Side-chain swaps in an antibody Fv designed against a VOC family virulence protein

The target was a VOC family virulence protein from Pseudomonadota, possibly a single domain of it.

Target sequence: MFKILGLDHLVLRVRQPARMLDFYCRILGCSLERKKSDIGLYQLRAGEQLIDLVDIRGPLGGDGEVPDQCKANMDHFCLKIDPFDTDELCTYLALNGVIFEAPVMRYGAEGEGLSVYLFDPEGNQIELKGVV

Starting Fv, with the heavy chain (HC) and light chain (LC) each numbered sequentially: VH: EVQLQQSGPELVQPGASVKISCKTSGYSFDALVIHWVKQSHGKSLEWIGGISTKLVVKSYKQSFKDKATLTVDKSSSTAYMELNSLTSEDSAVYYCATLGFQYWGQGTLVTVSA VL: DILLTQSPAILSVSPGERVSFSCRASQSVDFFLHWFQQRINGSPRLLIEYAWFLISGIPSRFSGSGSGTDFTLTINSVESEDIADYYCQQLKTLPLTFGSGTKLEIK

The two are predicted to dock like this:
């Protein structure tokens, strides 16, 4: 009947859109593809996908409640990156004040590869994984 | 509340060195990147470099690479900038800043006597 | 290095007037541009981060606009306490750079 072709986008509810835009765009290299400030929506190009940021205080943000980090349903998400050089990546993240964990081998959609886990300014965990 | 407290003014002779301190409070020191900025009299601001406090990783503007040395002391939550081989061109106010330049020290005046 | 050109060097206006400060980048900095106020004998004070976002505690008469290479800081009704130098800063590319500044004078 139908076939899943991949993830199209994900949506993050954010309290600090300026901080989150800095993290995903300046630090991680997403591009701001669309900005709809009147509804608090920022759509970020991440390779073939989008990462949407929705300001919790705007019309799309629901009741404005801050996510409970101890009860989060989504543990993390993973972005594929190229190139992946462990020392260069960790140096870059450190200079940008990003909290990250030591590189580790992980299995993903392309198989085994090195990953670095890090946190965005609002405590969401992100995995950066090298292409195989 | 995040605060950056810098060391007091310095009057020094050409060829000497000076070490400026920037003591932080109100935020976890290990989560900071400390930037240093020069402002010469009547002129704009110039970025010197930055230092991550956790891994002690440094970045410098090329023109300051041989002039400035950035260090940290985690036990005192203090960042330092040492300026060497001072000339009259180094006379300026020097600032530390952190958290995306939202918080700044009060500035340290360095005067290199002719 | 990305050059930030601020114009004019001096703005002289009456209280209550609308004033705009221009910052032009030598290449695109996307939206990674900050605006600062520096009063005499004071440290720089961040007003606007990332082109558009007003810092908490900054009066709402301040606003920022633009992206790419052309940026504007606006004060919609100037007050005497706004006498200061104003600087833009780009954060896209190392080395980080600041504009030459615009001095605001109140007649």
């Amino acid at each position: 009947m139908f076939k899943i072709l991949g993830l199209d986008h994900l949506v993050l509810r954010v309290r600090q859109p300026a901080r989150m835009l800095d993290f995903y765009c300046r630090i991680l290299g997403c591009s701001l593809e669309r900005k709809k400030s009147d509804i608090g929506l920022y759509q970020l190009r991440a390779g073939e996908q989008l990462i949407d940021l929705v300001d919790i205080r705007g019309p799309l943000g629901g009741d404005g409640e801050v996510p409970d980090q101890c009860k989060a349903n989504m543990d993390h998400f993973c972005l594929k990156i190229d190139p992946f050089d462990t020392d260069e990546l960790c140096t870059y993240l450190a200079l940008n004040g990003v909290i990250f964990e030591a590189p580790v081998m992980r299995y993903g959609a392309e198989g085994e590869g090195l990953s670095v886990y890090l946190f965005d300014p609002e405590g969401n965990q992100i995995e950066l994984k090298g292409v195989v | 509340e995040v605060q950056l407290q810098q060391s007091g003014p310095e009057l020094v002779q050409p060829g000497a060195s000076v070490k400026i301190s920037c003591k932080t409070s109100g935020y976890s020191f290990d989560a900071l990147v400390i930037h240093w900025v020069k402002q010469s009299h009547g002129k704009s601001l110039e970025w010197i470099g930055g230092i991550s406090t956790k891994l002690v990783v440094k970045s410098y503007k090329q023109s300051f690479k041989d002039k400035a040395t950035l260090t940290v002391d985690k036990s005192s939550s203090t960042a330092y900038m040492e300026l060497n081989s001072l000339t009259s061109e180094d006379s300026a106010v020097y600032y530390c800043a952190t958290l995306g330049f939202q918080y700044w020290g009060q500035g340290t005046l360095v005067t290199v006597s002719a | 290095d990305i050059l930030l050109t601020q114009s004019p060097a001096i703005l002289s206006v009456s209280p209550g007037e609308r004033v705009s400060f221009s910052c032009r980048a030598s290449q695109s900095v996307d939206f990674f541009l900050h605006w600062f106020q520096q009063r005499i004998n004071g440290s720089p004070r961040l007003l606007i981060e990332y082109a558009w976002f007003l810092i908490s505690g900054i009066p709402s008469r301040f606003s920022g606009s633009g992206s790419g290479t052309d940026f504007t800081l606006t004060i919609n009704s100037v007050e005497s306490e706004d006498i200061a130098d104003y600087y833009c800063q780009q954060l896209k590319t190392l080395p980080l750079t600041f504009g030459s500044g615009t001095k605001l004078e109140i007649k």

All structures, and the direction of every change in binding, were computed predictions that no measurement confirmed.

Design 1 combined HC A31L, HC S52A and LC F32D, and ranked far worse than its parent, the starting Fv. In the parent, HC Ala31 grazed target Gly97, HC Ser52 lay against target Ala94, and LC Phe32 covered Cys25 and Arg26 on a target helix. The variant could not be placed reliably on the target. Trading an aromatic ring for a short, charged side chain may have removed useful packing, but the three swaps could not be judged separately.

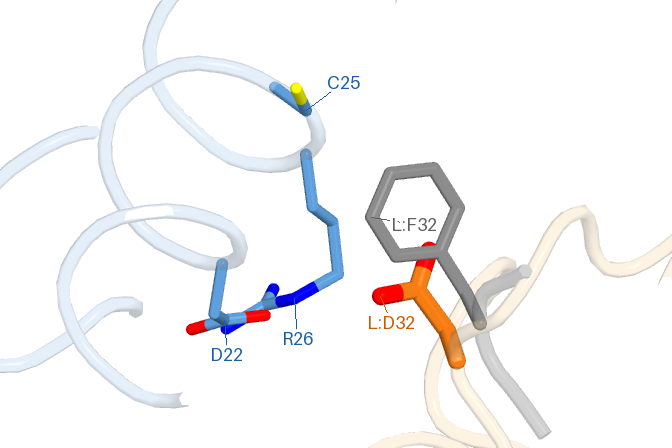
LC F32D beside target Asp22, Cys25 and Arg26, with the old side chain in gray, the new one in orange and target residues in blue. These views use one predicted model apiece and draw its polar contacts as dashes; the description keeps to bonds found in a majority of the models.

Design 2, LC L94R in CDR-L3, ranked about the same as the parent and was not kept. Leu94 had no stable contact with the target, whereas the longer arginine hydrogen-bonded to the backbone of target Leu95. Such a bond may do little more than replace one to water.

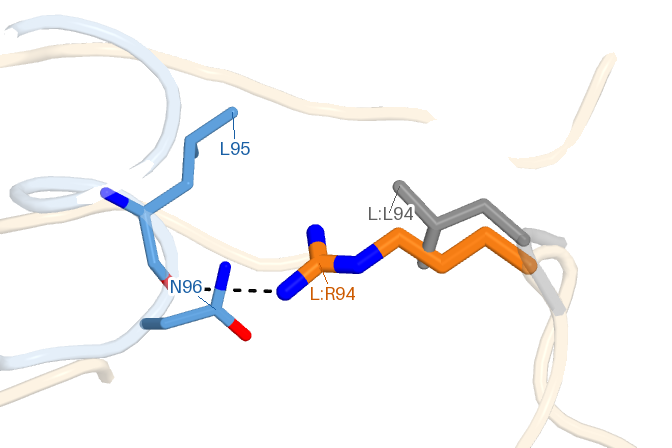
LC L94R with target Leu95 and Asn96.

With LC L91I, design 3 also ranked level with the parent, which was retained. This CDR-L3 position went from brushing target Arg26 to packing against it. Rearranging a hydrophobic side chain of the same size apparently made little difference beside the flexible arginine.

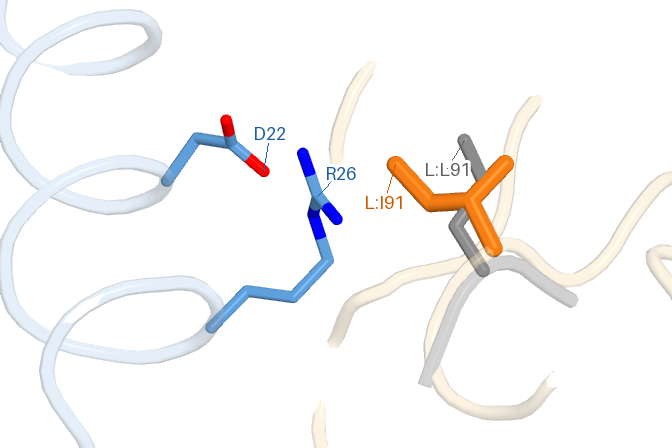
LC L91I near target Asp22 and Arg26.

Design 4 carried HC S52N in CDR-H2 and left the ranking essentially unchanged, so the serine stayed. Asparagine preserved the packing on target Ala94, and its amide added a hydrogen bond to that residue's backbone. The extra bond brought no evident advantage in this background.

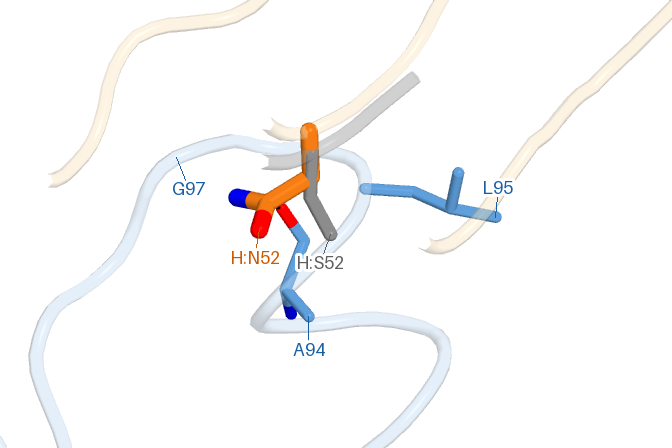
HC S52N with target Ala94, Leu95 and Gly97.

The single swap LC F53Y made design 5 rank far worse. In the parent, this CDR-L2 phenylalanine nestled among target Pro17, Ala18, Leu21 and Tyr42, and with tyrosine no dependable binding mode emerged. As the two rings differ only by a hydroxyl, this largely nonpolar patch probably accommodated the added size and polarity poorly.

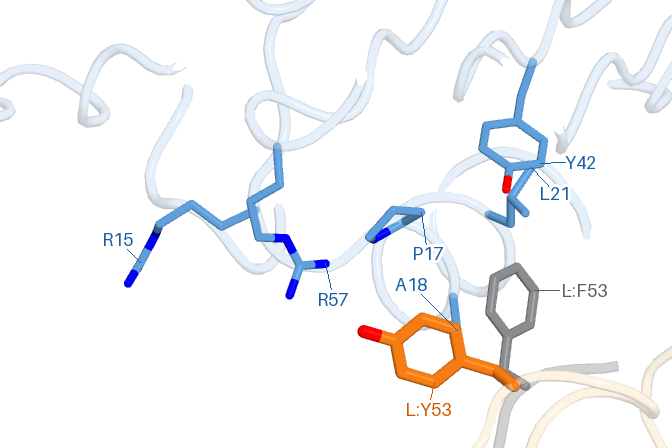
LC F53Y among target Arg15, Pro17, Ala18, Leu21, Tyr42 and Arg57.

Design 6, HC S28P in CDR-H1, ranked much like the parent and was set aside. Neither residue made lasting contact with the target, consistent with a position outside the interface.

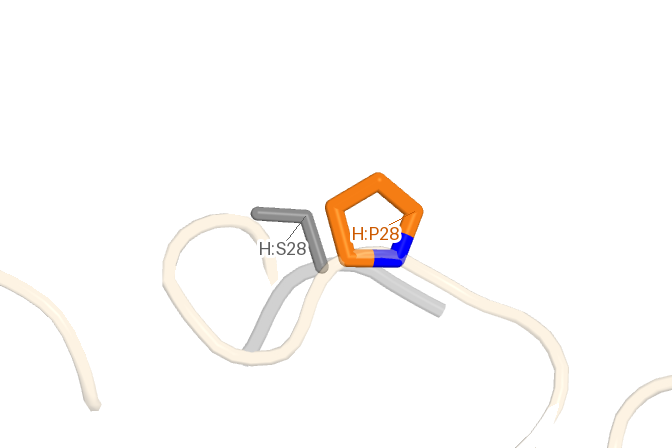
HC S28P, with no target residue close enough to be drawn.

Design 7 joined HC G50A, LC F32D and LC F53M, and ranked far worse, again leaving the starting Fv as parent. HC Gly50 had only skimmed target Leu95, but the two LC swaps removed the rings resting on the target's Cys25 and Arg26 and on the patch around its Leu21. The resulting complex was too uncertain to assign contacts. Loss of aromatic packing was a plausible cause, although no one swap could be blamed.

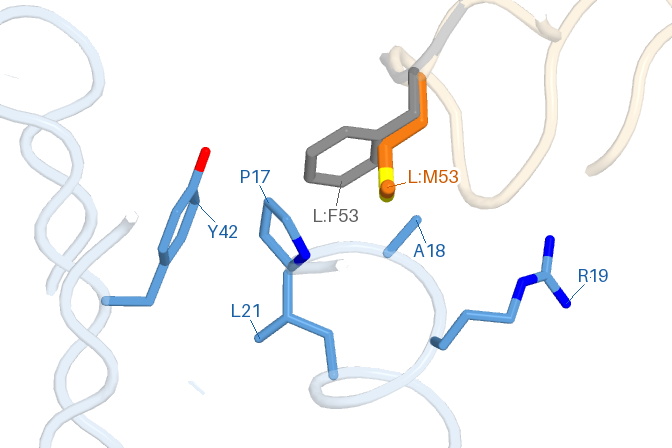
LC F53M, laid onto the parent's pose, with target Pro17, Ala18, Arg19, Leu21 and Tyr42.

HC V57M, in design 8, ranked worse and was dropped. The CDR-H2 valine packed against target Leu95, and methionine kept that contact while also reaching target Thr91. The contacts alone did not explain the decline, though a long, flexible side chain may pay more to be held in place than a compact, branched one.

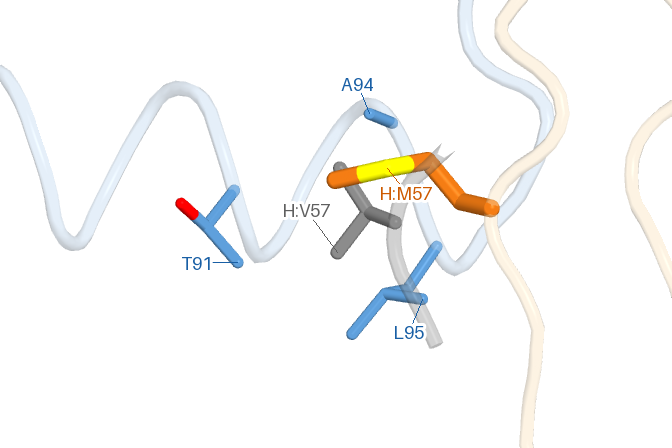
HC V57M against target Thr91, Ala94 and Leu95.

Design 9 brought together HC T53A, HC G100Y and LC L94R, and ranked better, becoming the new parent. In CDR-H3, Gly100 had offered no steady contact, whereas Tyr100 packed on target Arg19, a suitable partner for an aromatic ring. HC position 53 stayed clear of the target, and LC Arg94 only grazed target Leu95 and Asn96. Elsewhere, HC Ser52 gained a hydrogen bond to the target's Ala94 backbone and packing on its Leu95, while HC Leu55 reached target Cys90. The tyrosine offered an attractive explanation, since L94R alone had been neutral, but its contribution was not isolated.

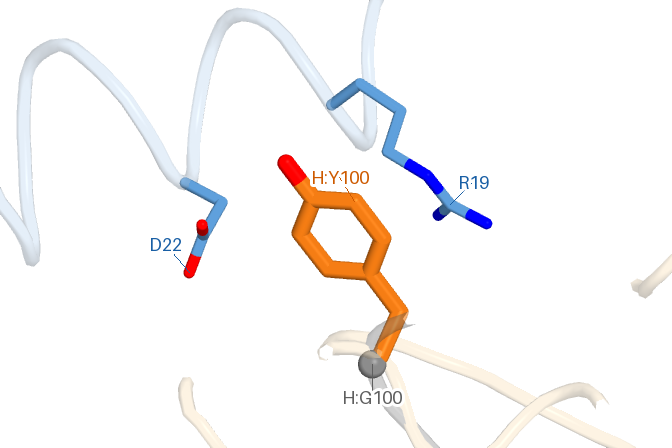
HC G100Y beside target Arg19 and Asp22.

Design 10, with HC G50D, LC Y50T and LC F53Y, ranked worse than this parent and was discarded. HC Asp50, like the glycine, scarcely met target Leu95. LC Thr50 still touched target Ala18 but lost the tyrosine's packing and hydrogen bond with target Asp22. LC Tyr53 could be modelled this time, hydrogen-bonding to target Arg57 and retaining Pro17 and Ala18, but giving up Leu21 and Tyr42. LC Trp52 shifted onto those last two residues and off target Leu32. LC Glu49 gained packing on target Arg19, while HC Ser52 and Leu99 lost theirs on target Leu95 and Asn96, respectively. The new contacts seemingly failed to repay those lost.

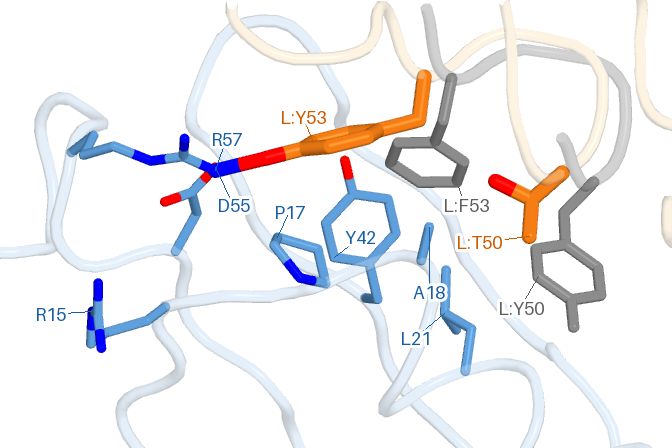
LC F53Y and Y50T with target Arg15, Pro17, Ala18, Leu21, Tyr42, Asp55 and Arg57.

HC A31R, HC L99T and LC K92N made up design 11, which ranked better and replaced the parent. Where HC Ala31 had grazed target Gly97, the long arginine packed on Ile99 in the same target loop. The smaller HC Thr99 loosened the contact with target Asn96, and LC Asn92 lightly touched target Arg26, which the lysine had not stably reached. HC Val57 added packing on target Ala94, and LC Arg94 bonded to the target's Leu95 backbone, but the contacts that HC Ser52 and Leu55 had gained in design 9 disappeared. Removing a positive charge near target Arg26 may have helped, though the gain could be credited only to the set.

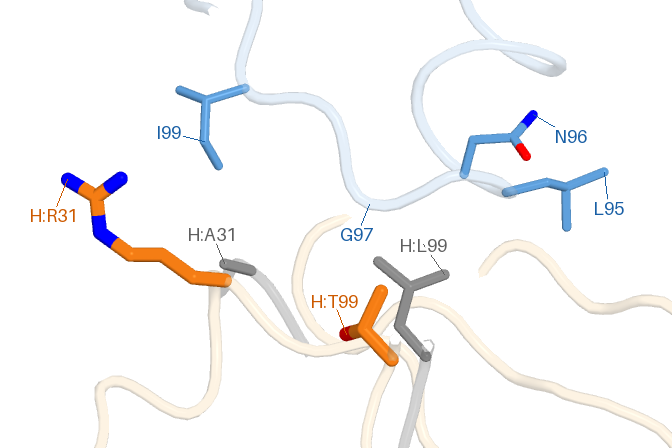
HC L99T and A31R with target Leu95, Asn96, Gly97 and Ile99.

Design 12 repeated HC S52N on this parent, ranked better, and was carried forward. As in design 4, asparagine kept the packing on target Ala94 and added a hydrogen bond to its backbone. Meanwhile, HC Arg31 no longer packed on target Ile99, nor HC Leu55 on target Ala94. The same bond had earlier brought no gain, so the swap's value apparently depended on the intervening changes in a way the contacts did not reveal.

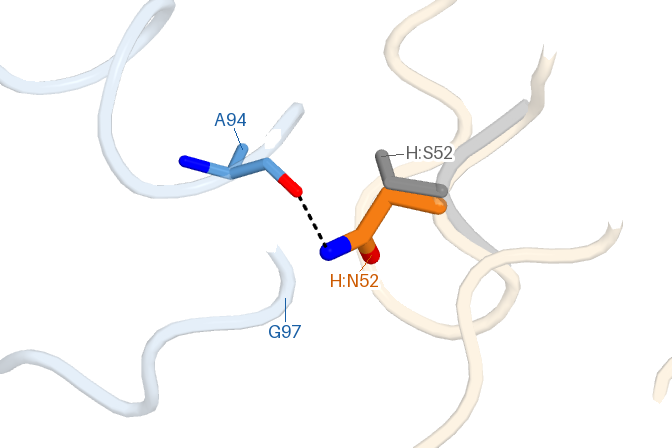
HC S52N next to target Ala94 and Gly97.

Design 13 introduced HC R31K, HC S59L and LC F32Y; it ranked far worse and was not adopted. HC Lys31 packed on target Ile99, which the arginine had by then only brushed, while HC Leu59 made less contact with target Leu95 than the serine had. LC Tyr32 kept the packing on target Cys25 and Arg26 and added a hydrogen bond to the latter's backbone, and LC Tyr50 gained contact with target Arg19. A poor fit of the bulkier Leu59 was possible, but these mostly added contacts did not account for so large a decline.

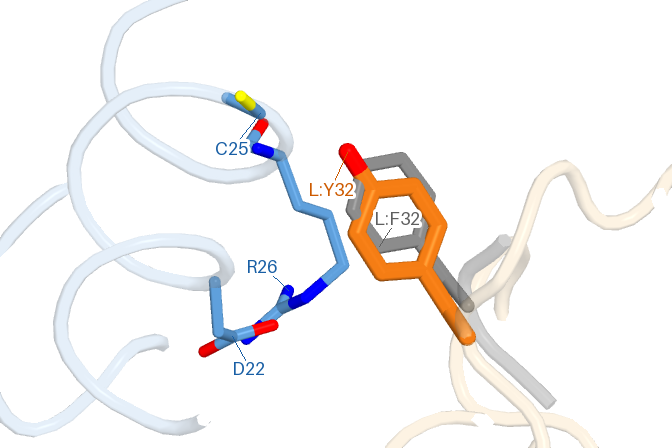
LC F32Y with target Asp22, Cys25 and Arg26.

Design 14, comprising HC N52K, L55W and Y100F, ranked far worse, and the parent stood. The swaps replaced the amide bonded to target Ala94, enlarged the leucine resting on target Phe100, and removed the hydroxyl from the ring on target Arg19. No trustworthy complex was obtained. Two larger side chains may have crowded CDR-H2, but the individual effects remained unresolved.

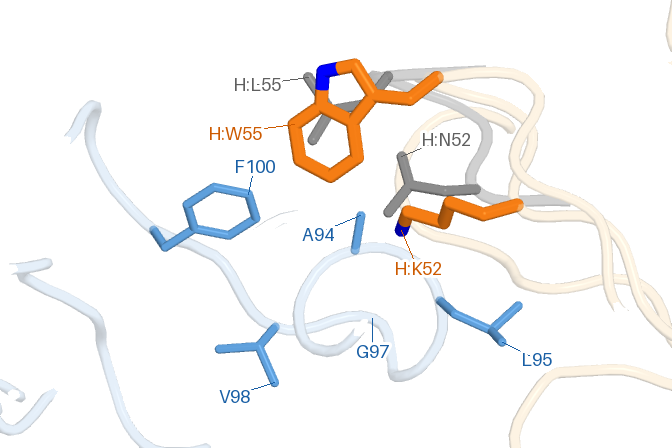
HC N52K and L55W near target Ala94, Leu95, Gly97, Val98 and Phe100.

Design 12 was the best overall and ranked far better than the starting Fv, with a confidently predicted interface. It carried HC A31R, S52N, T53A, L99T and G100Y, together with LC K92N and L94R.

Final sequence: VH: EVQLQQSGPELVQPGASVKISCKTSGYSFDRLVIHWVKQSHGKSLEWIGGINAKLVVKSYKQSFKDKATLTVDKSSSTAYMELNSLTSEDSAVYYCATTYFQYWGQGTLVTVSA VL: DILLTQSPAILSVSPGERVSFSCRASQSVDFFLHWFQQRINGSPRLLIEYAWFLISGIPSRFSGSGSGTDFTLTINSVESEDIADYYCQQLNTRPLTFGSGTKLEIK

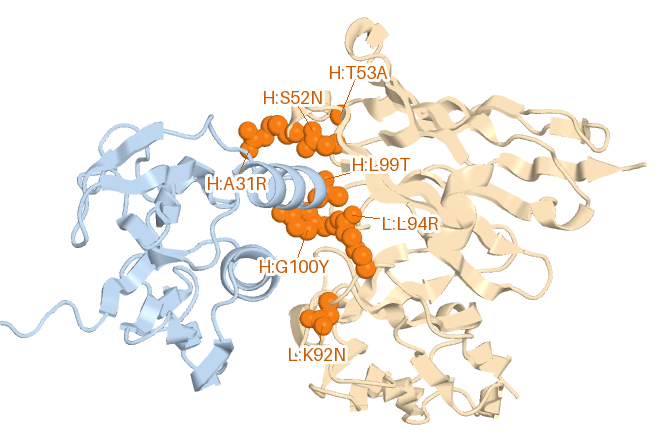
The final complex, with the target in pale blue, the binder in pale orange and side chains that differ from the start as orange spheres.

The predictions favored a binder that engaged two helical patches of the target. Around the target's Pro17 to Arg26, aromatic LC residues carried the interface: Phe31 on Leu21, Cys25 and Leu32, Phe32 on Cys25 and Arg26, Tyr50 bonded to Asp22, Trp52 on Leu32 and Lys35, and Phe53 in the nonpolar patch by Tyr42. Target Arg19 was met by a salt bridge from LC framework Glu49, the ring of HC Tyr100 and a hydrogen bond from HC Gln102. Around target Ala94 and Leu95, the favored arrangement used modestly sized HC Leu55, Val57 and Ser59 for packing, with HC Asn52 and LC Arg94 bonding to the backbone. Single swaps argued against tyrosine at LC 53 and methionine at HC 57. Combined swaps suggested, less firmly, avoiding replacement of LC Phe32 or Tyr50 and large side chains at HC 52, 55 and 59. An added contact or hydrogen bond did not by itself ensure stronger predicted binding.